The target is an HTH merR-type domain-containing protein.

Target sequence: MTAGTPLGRIDDDDYPAYTMGRAAEMLGTTPAFLRALGEARLITPLRSEGGHRRYSRYQLRIAARAREMVDQGTAIEAACRIIILEDQLEEAQRINEELRSGGAEASGDSSGSGRPAR

Starting minibinder: SIRLLAEYEEEDGTRLYEVAAPERGLSFMLYVDQRTGRAKVYIEGPDGEELSSIEERLPPNPSPADVIALVRRLVRRQ

Computed backbone of the complex, before any changes:
Amino acid sequence: MTAGTPLGRIDDDDYPAYTMGRAAEMLGTTPAFLRALGEARLITPLRSEGGHRRYSRYQLRIAARAREMVDQGTAIEAACRIIILEDQLEEAQRINEELRSGGAEASGDSSGSGRPAR
Amino acid sequence: SIRLLAEYEEEDGTRLYEVAAPERGLSFMLYVDQRTGRAKVYIEGPDGEELSSIEERLPPNPSPADVIALVRRLVRRQ
């Protein structure tokens, strides 16, 4: 039995699996591009067990979104800002839906105490 | 004292090995196709900079001992 054996992490999108070189190769880009995303605070490298900078699969998906926009002519800093804003909007929309659904359930449970129309 | 720090398996069966060679200031990240033993190896220095990336060959379905042996050979070449 090995302590901390990572075999149960097969589907962990947040596991810090990829060196900068590996990530750049998988995305068809350069380490310089990945560093620029970090400078723009879109992606902050994670740390491996040995303390080295790594990227997760989730971060590679975010980087791919940025690369696509840059390939279409968007300046890299603008692409990063747009992605950050899109993610914030999606989160705000998710929170609003949760609050609406939670309130609707509470109201529905009390419907039996409603007053009859006069 | 070459040490295996971590292993991780991707959904497609590729296994990742993080191996430290601290006396040489080197870190090795190996991405290994289990069926064929083909490995892409990323070698990093003490500041985390990539020094090189190379392709190597292990036996099919390699053991952790096979991985350590490969890294030991690579350390001697660096």

Every structure and every effect on binding described here is a computational prediction, not a measurement.

## Trial 1

Problem: The template, meaning the best design so far, is initially the starting binder. What does the swap I68V do in its helix?

Solution: Predicted affinity is about the same. Neither isoleucine nor the smaller valine makes steady contact with the target, so the lost methyl group probably matters little to the interface. The template keeps I68.

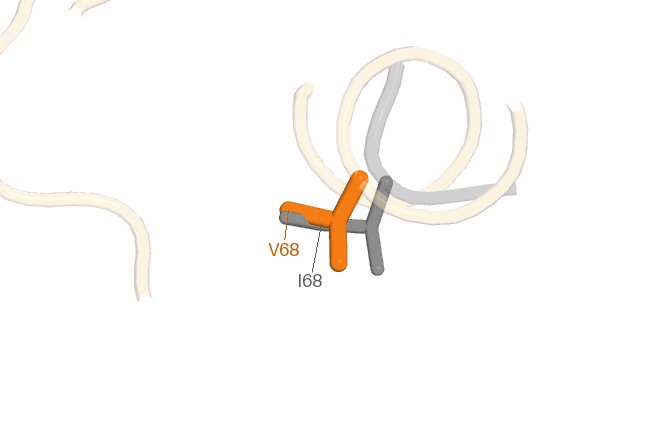
I68V, with the old side chain gray and the new one orange; target residues, blue in these close-ups, are too distant to be drawn. Only one of the repeated predictions is pictured each time, with dashes for its possible hydrogen bonds; the discussion ignores those that don't recur across predictions.

## Trial 2

Problem: What follows from E9D in the binder's first strand?

Solution: The swap is predicted to stabilize the complex. Glutamate only grazes target L7, R9 and I10, whereas aspartate packs against I10. The charge is unchanged, so the shorter side chain may simply fit this target loop better. D9 enters the template.

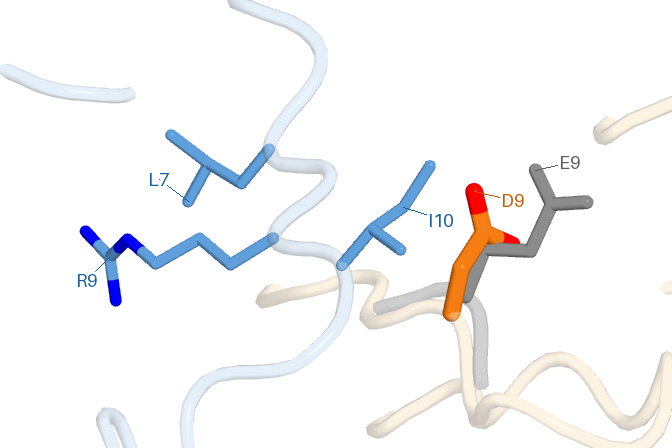
E9D beside target L7, R9 and I10.

## Trial 3

Problem: How does S27A, in the third strand, affect the complex?

Solution: Predicted affinity is lower. Serine rests against target H52, while alanine, lacking the hydroxyl, hardly reaches it. Binder E18 also loses its hydrogen bond to the target G50 backbone. These losses seem to outweigh new contacts from binder M29 to target R54 and binder G45 to target H52. S27 stays.

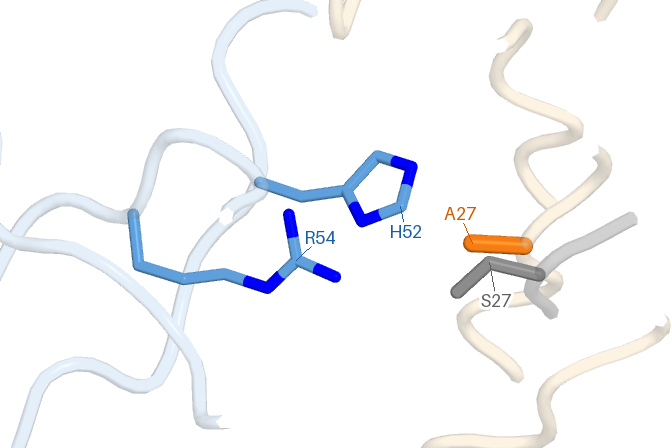
S27A with target H52 and R54.

## Trial 4

Problem: What happens when Y8L is combined with S27E?

Solution: The pair is predicted to destabilize the complex greatly. Binder Y8 packs against target R9, D12, Y15 and A17 and hydrogen-bonds to the D12 backbone. Leucine contacts G8, R9 and Y15 but cannot make that bond.

Binder E27 gains a hydrogen bond to target H52 and a salt bridge with R54, while binder E18 trades its bonds to target S48 and G50 for a bridge to R54. Losing the tyrosine is a plausible cause, but the swaps are not separated. Neither is kept.

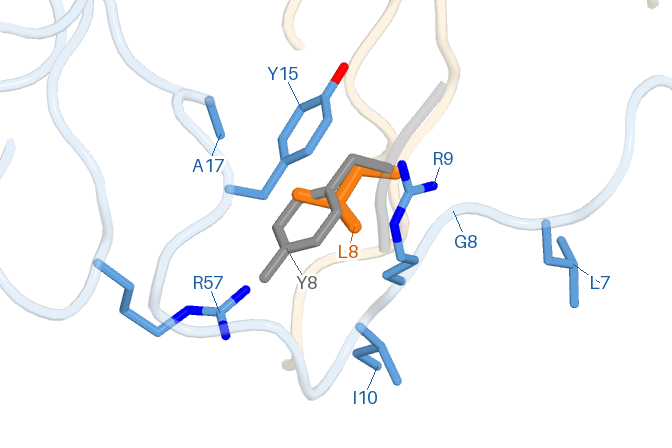
Y8L among target residues including G8, R9, Y15 and A17.

## Trial 5

Problem: Consider R15N in the second strand with Y31F in the third. How does the design fare?

Solution: Predicted affinity falls sharply. In the template, binder R15 only brushes target L7, while Y31 packs against target Y18 and R22 and hydrogen-bonds to the backbone of A17 and T19. Phenylalanine lacks the hydroxyl for such bonds, but the variant cannot be placed reliably and either swap could be responsible. The template is unchanged.

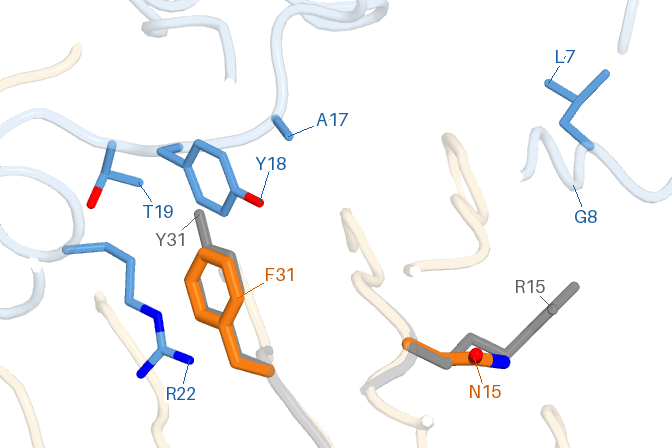
Y31F and R15N, laid onto the earlier design's pose, with target L7, A17, Y18, T19 and R22.

## Trial 6

Problem: What does M29W do in the third strand?

Solution: It is predicted to destabilize the complex severely. The slender, flexible methionine lies against target T19, and with tryptophan no dependable binding arrangement emerges. A rigid double ring is probably too bulky here. M29 stays.

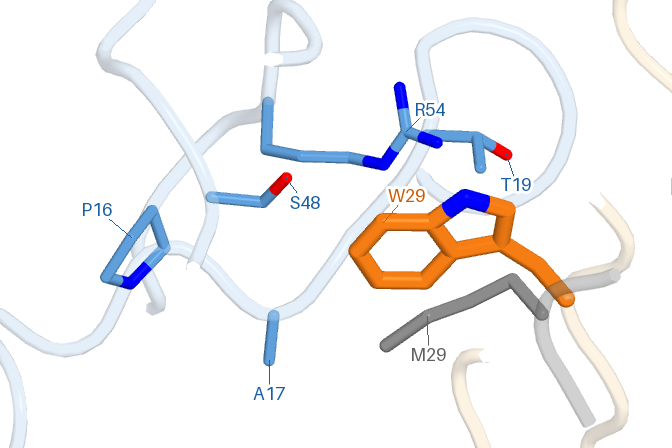
M29W near target A17, T19 and R54.

## Trial 7

Problem: E10L in the first strand comes with G48A in a loop. What is their joint effect?

Solution: Predicted affinity is higher. Binder E10 both hydrogen-bonds to and packs against target Y18. Leucine keeps only the packing, offering a nonpolar surface suited to an aromatic ring. Binder G48 scarcely meets target H52, whereas alanine packs against G51 and forms a backbone-to-backbone hydrogen bond with G50.

The binder also shifts. Its E18 exchanges bonds to target S48 and G50 for a salt bridge with R54, its M29 reaches R54, and its G45 backbone bonds to H52, though its D9 leaves I10. The credit cannot be divided, and both swaps join the template.

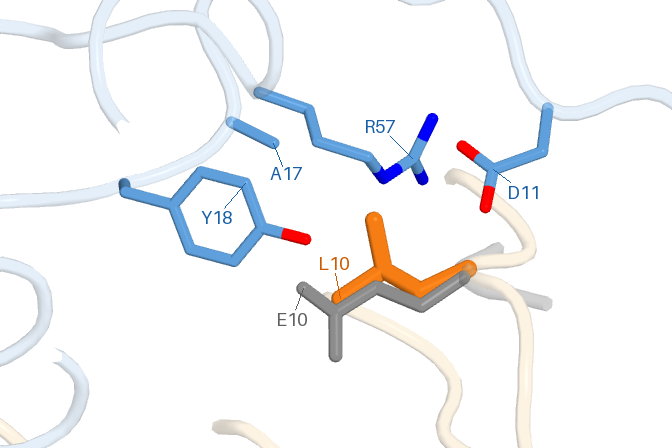
E10L with target D11, A17, Y18 and R57.

## Trial 8

Problem: What results from L16F in the second strand plus G45R in the fourth?

Solution: Predicted affinity is far lower. Binder L16 packs against target A17, and the G45 backbone hydrogen-bonds to target H52. Both swaps add bulk where the partners meet, so crowding is possible, but the variant's placement is too uncertain to show it. Both are dropped.

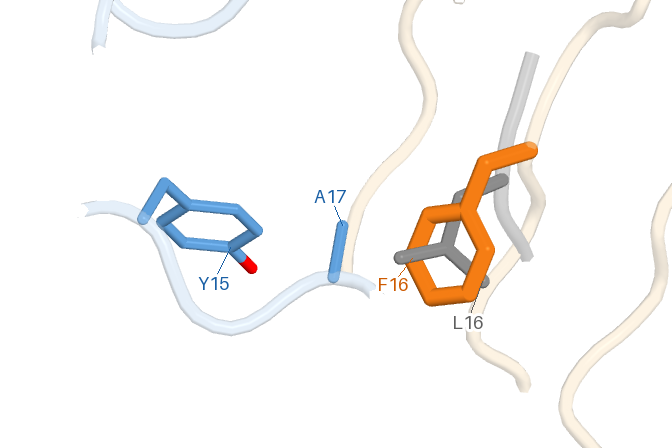
L16F beside target Y15 and A17.

## Trial 9

Problem: How do the neighboring swaps A48R and E49Q affect binding?

Solution: Together they are predicted to destabilize the complex strongly. Binder R48 packs against target G51 and H52 and bonds to the G51 backbone, but it gives up alanine's bond to G50 and brings positive charge near target R47. The backbone bonds from binder positions 45 and 49 to target H52 disappear, as does the bridge from binder E18 to target R54. Repulsion and lost backbone bonding may both contribute. The template stands.

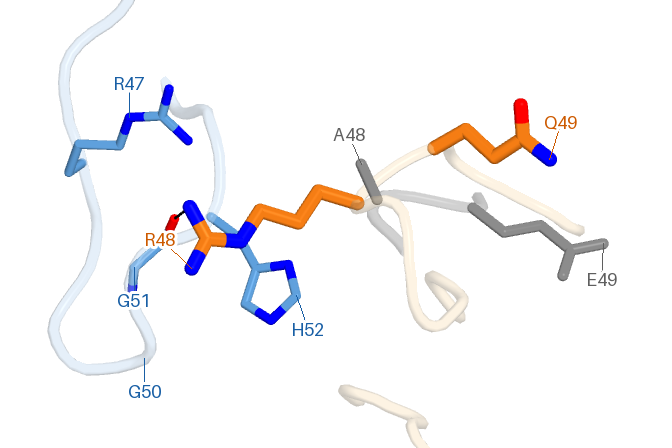
A48R and E49Q with target R47, G50, G51 and H52.

## Trial 10

Problem: What is the effect of Y42Q in the fourth strand?

Solution: Predicted affinity drops steeply. Binder Y42 lies against G21 and R22 in a target helix and hydrogen-bonds to E25. The glutamine variant has no reliable placement. Glutamine can form hydrogen bonds too, so the missing ring's breadth and reach are the likelier problem. Y42 remains.

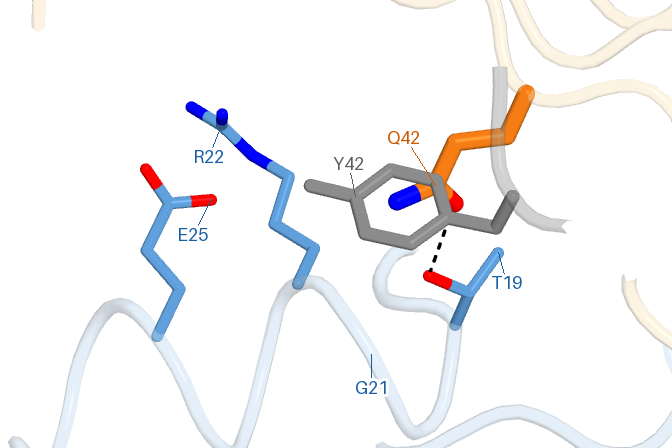
Y42Q facing target T19, G21, R22 and E25.

## Trial 11

Problem: What happens if E44D, in the fourth strand, accompanies a return to glycine through A48G?

Solution: A large destabilization of the complex is predicted. Binder D44 retains glutamate's salt bridge with target R54 but not its packing against H52. Binder G48 loses alanine's contacts with target G50 and G51, and the bond from binder G45 to target H52 goes too. Both swaps appear to loosen the hold on this region, and neither is adopted.

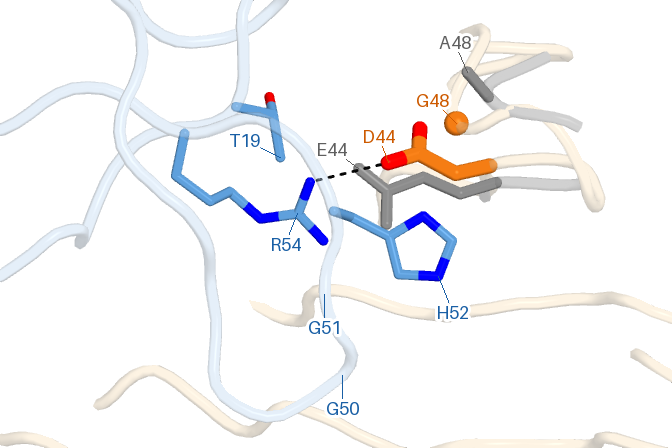
E44D and A48G with target G50, G51, H52 and R54.

## Trial 12

Problem: How does the loop swap D12N fare together with Y31Q?

Solution: Predicted affinity is essentially unchanged. Binder position 12 has no lasting target contact in either form. The binder, however, docks differently: Q31 hydrogen-bonds to the backbone of target E25 and M26, replacing tyrosine's contacts with A17, Y18, T19 and R22. The tie therefore does not show that glutamine can do tyrosine's job in the original arrangement. The template is retained.

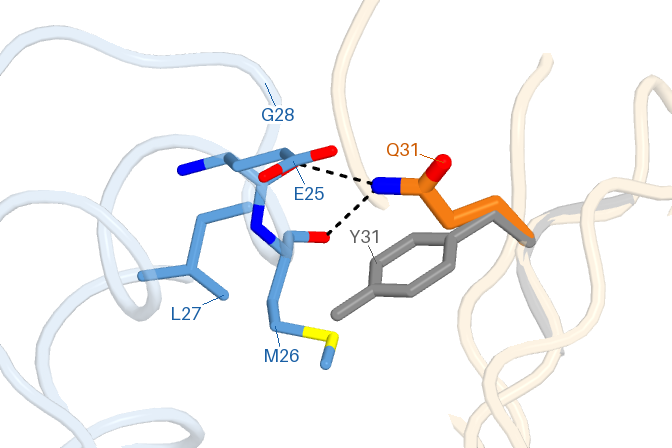
Y31Q, with the old binder laid onto the new pose, near target E25, M26, L27 and G28.

## Trial 13

Problem: What does E44W do to the complex?

Solution: It is predicted to be heavily destabilizing. Binder E44 packs against target H52 and pairs with R54. Tryptophan removes the charge and adds bulk, either of which could explain why no trustworthy pose is found. E44 stays.

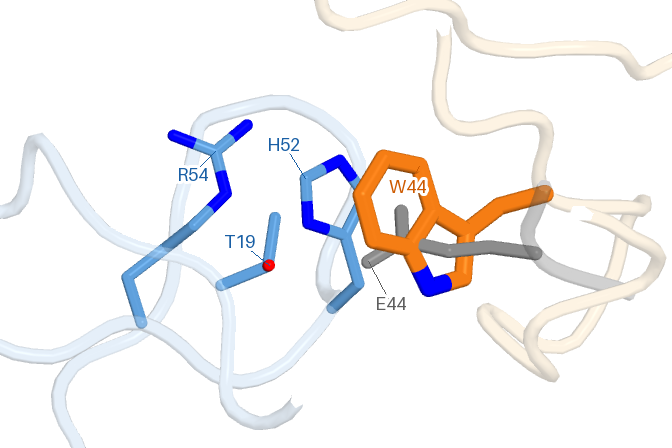
E44W near target T19, H52 and R54.

## Trial 14

Problem: What follows when L10E restores the original glutamate, alongside Q34A in a loop?

Solution: Predicted affinity is much lower. Binder E10 packs against target Y18 and regains its hydrogen bond, but the pose shifts and binder E11 loses its salt bridge with target R57. Binder position 34 makes no steady contact before or after. This fits a preference for leucine at 10, although an indirect effect of Q34A cannot be excluded. Neither swap is kept.

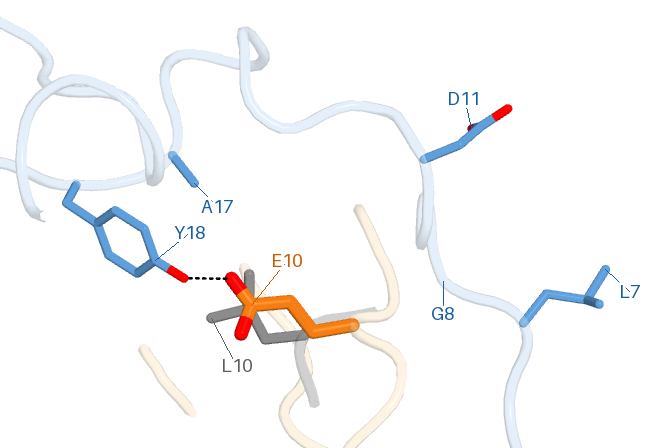
L10E with target D11, A17 and Y18.

## Trial 15

Problem: How does the binder respond to E44Q?

Solution: The swap is predicted to destabilize the complex substantially. Glutamine still packs against target H52 and even hydrogen-bonds to it, but it cannot form the salt bridge with R54. Since the two side chains are nearly the same size, the negative charge appears to be what matters. The template keeps E44.

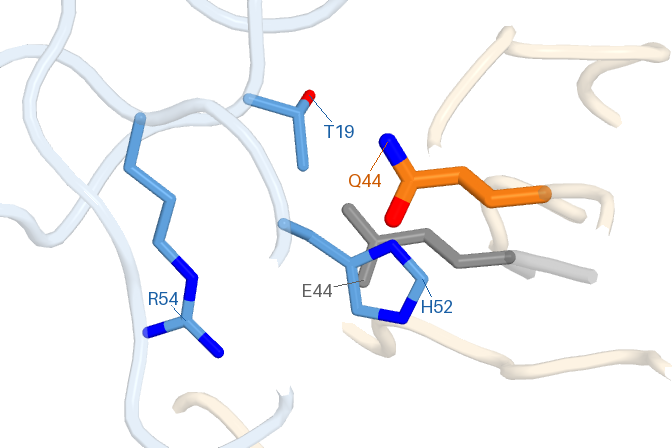
E44Q beside target T19, H52 and R54.

## Trial 16

Problem: What comes of pairing Y42E with E50D in the fifth strand?

Solution: Predicted affinity is far below the template's. Binder E42 packs against target T19, losing tyrosine's contacts with G21, R22 and E25. Binder D50 no longer reaches target M20 as glutamate did, and only skims H52. The pose shifts, and binder Y31 comes off target Y18. The result agrees with a need for the ring at 42, though E50D may add to the loss. Both are discarded.

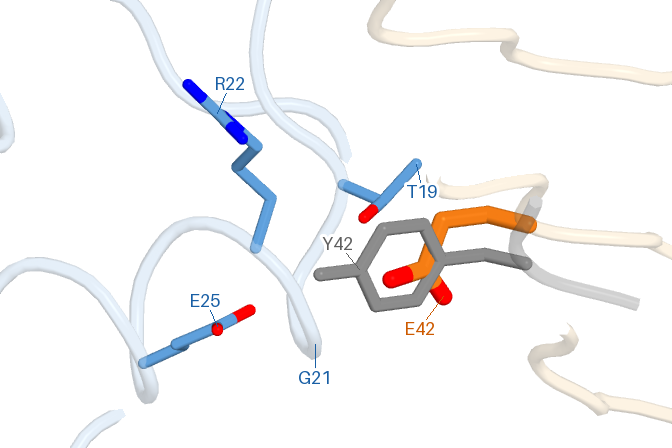
Y42E with target T19, G21, R22 and E25.

## Trial 17

Problem: What does E11D do in the binder's first strand?

Solution: Predicted affinity hardly changes. Both acids form a salt bridge with target R57. The shorter aspartate avoids the nearby like charge of target D11 but gives up packing against D11 and R57, and these effects may cancel. The template keeps E11.

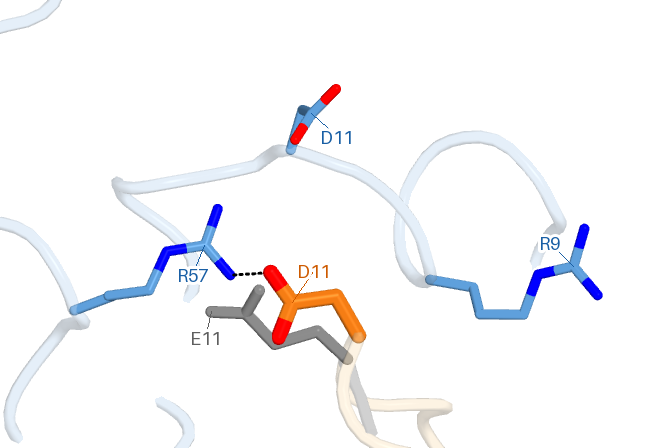
Binder swap E11D near target R9, D11 and R57.

## Trial 18

Problem: What is the combined effect of K40R and E44D in the fourth strand?

Solution: They are predicted to destabilize the complex. Binder R40 preserves lysine's salt bridge with target E25, and this time D44 keeps both the H52 packing and the R54 bridge. Binder Y42 even gains contact with target T19, so the contacts do not explain the decline. Neither swap is carried forward.

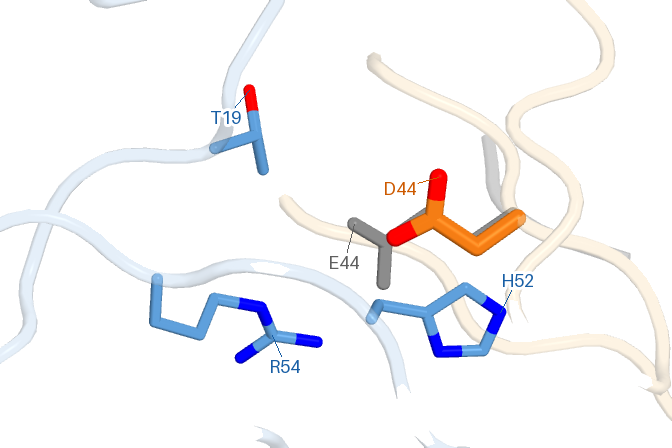
E44D with target T19, H52 and R54.

## Trial 19

Problem: How does M29I affect the design?

Solution: Predicted affinity is lower. Isoleucine packs against target T19 and R54 just as methionine does, so the contacts reveal no cause. Taken with M29W, the result suggests that this site prefers a flexible, unbranched side chain. M29 stays.

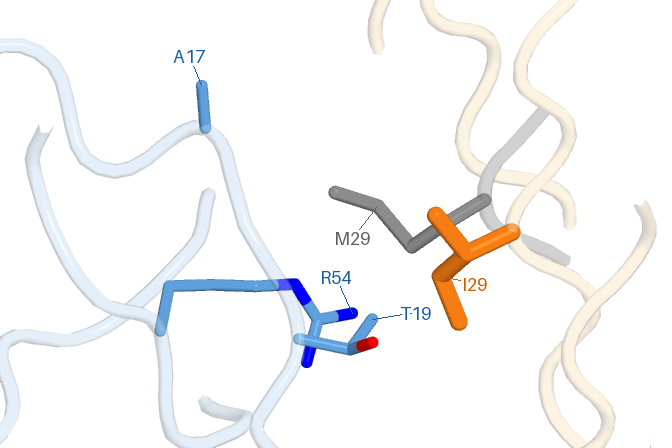
M29I near target A17, T19 and R54.

## What the target wants

The best design carries E9D, E10L and G48A. Its predicted affinity is far higher than the starting binder's, and its interface is modelled with confidence.

Final sequence: SIRLLAEYDLEDGTRLYEVAAPERGLSFMLYVDQRTGRAKVYIEGPDAEELSSIEERLPPNPSPADVIALVRRLVRRQ

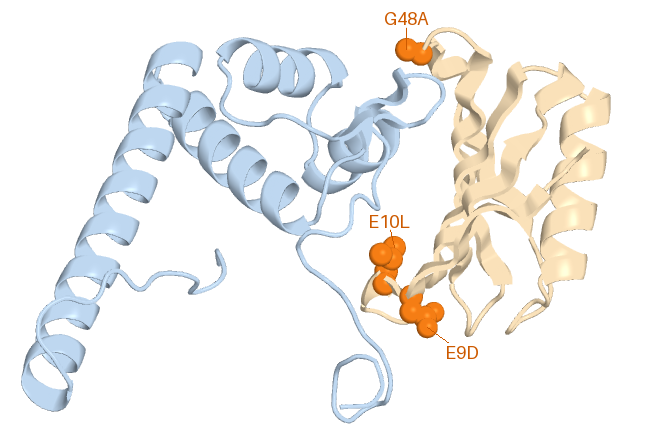
The whole final complex, with the target pale blue, the binder pale orange and side chains that differ from the start as orange spheres.

The predictions favor a binder sheet that covers target residues 15 to 22 with aromatic and nonpolar side chains. Single swaps support tyrosine at binder position 42, against target G21, R22 and E25, and methionine at 29, against T19 and R54. Binder Y8, L10, L16 and Y31 extend this surface, though they are tested only in paired swaps.

Around that surface, the models favor complementary charges, most clearly glutamate at binder position 44 for target R54. Binder E18 also pairs with R54, binder K40 with target E25, and either acid at 11 with target R57. Aspartate is preferred at binder position 9, although its contact with target I10 does not persist.

Near target G50 to H52, the favored design has serine at 27, small residues at 45 and 48, and backbone hydrogen bonds from 45, 48 and 49. The predictions argue against bulk or branching at 29, losing the ring at 42, losing the charge at 44 and, less certainly, placing positive charge near target R47. An added hydrogen bond or salt bridge is no guarantee of higher predicted affinity when existing contacts are given up for it.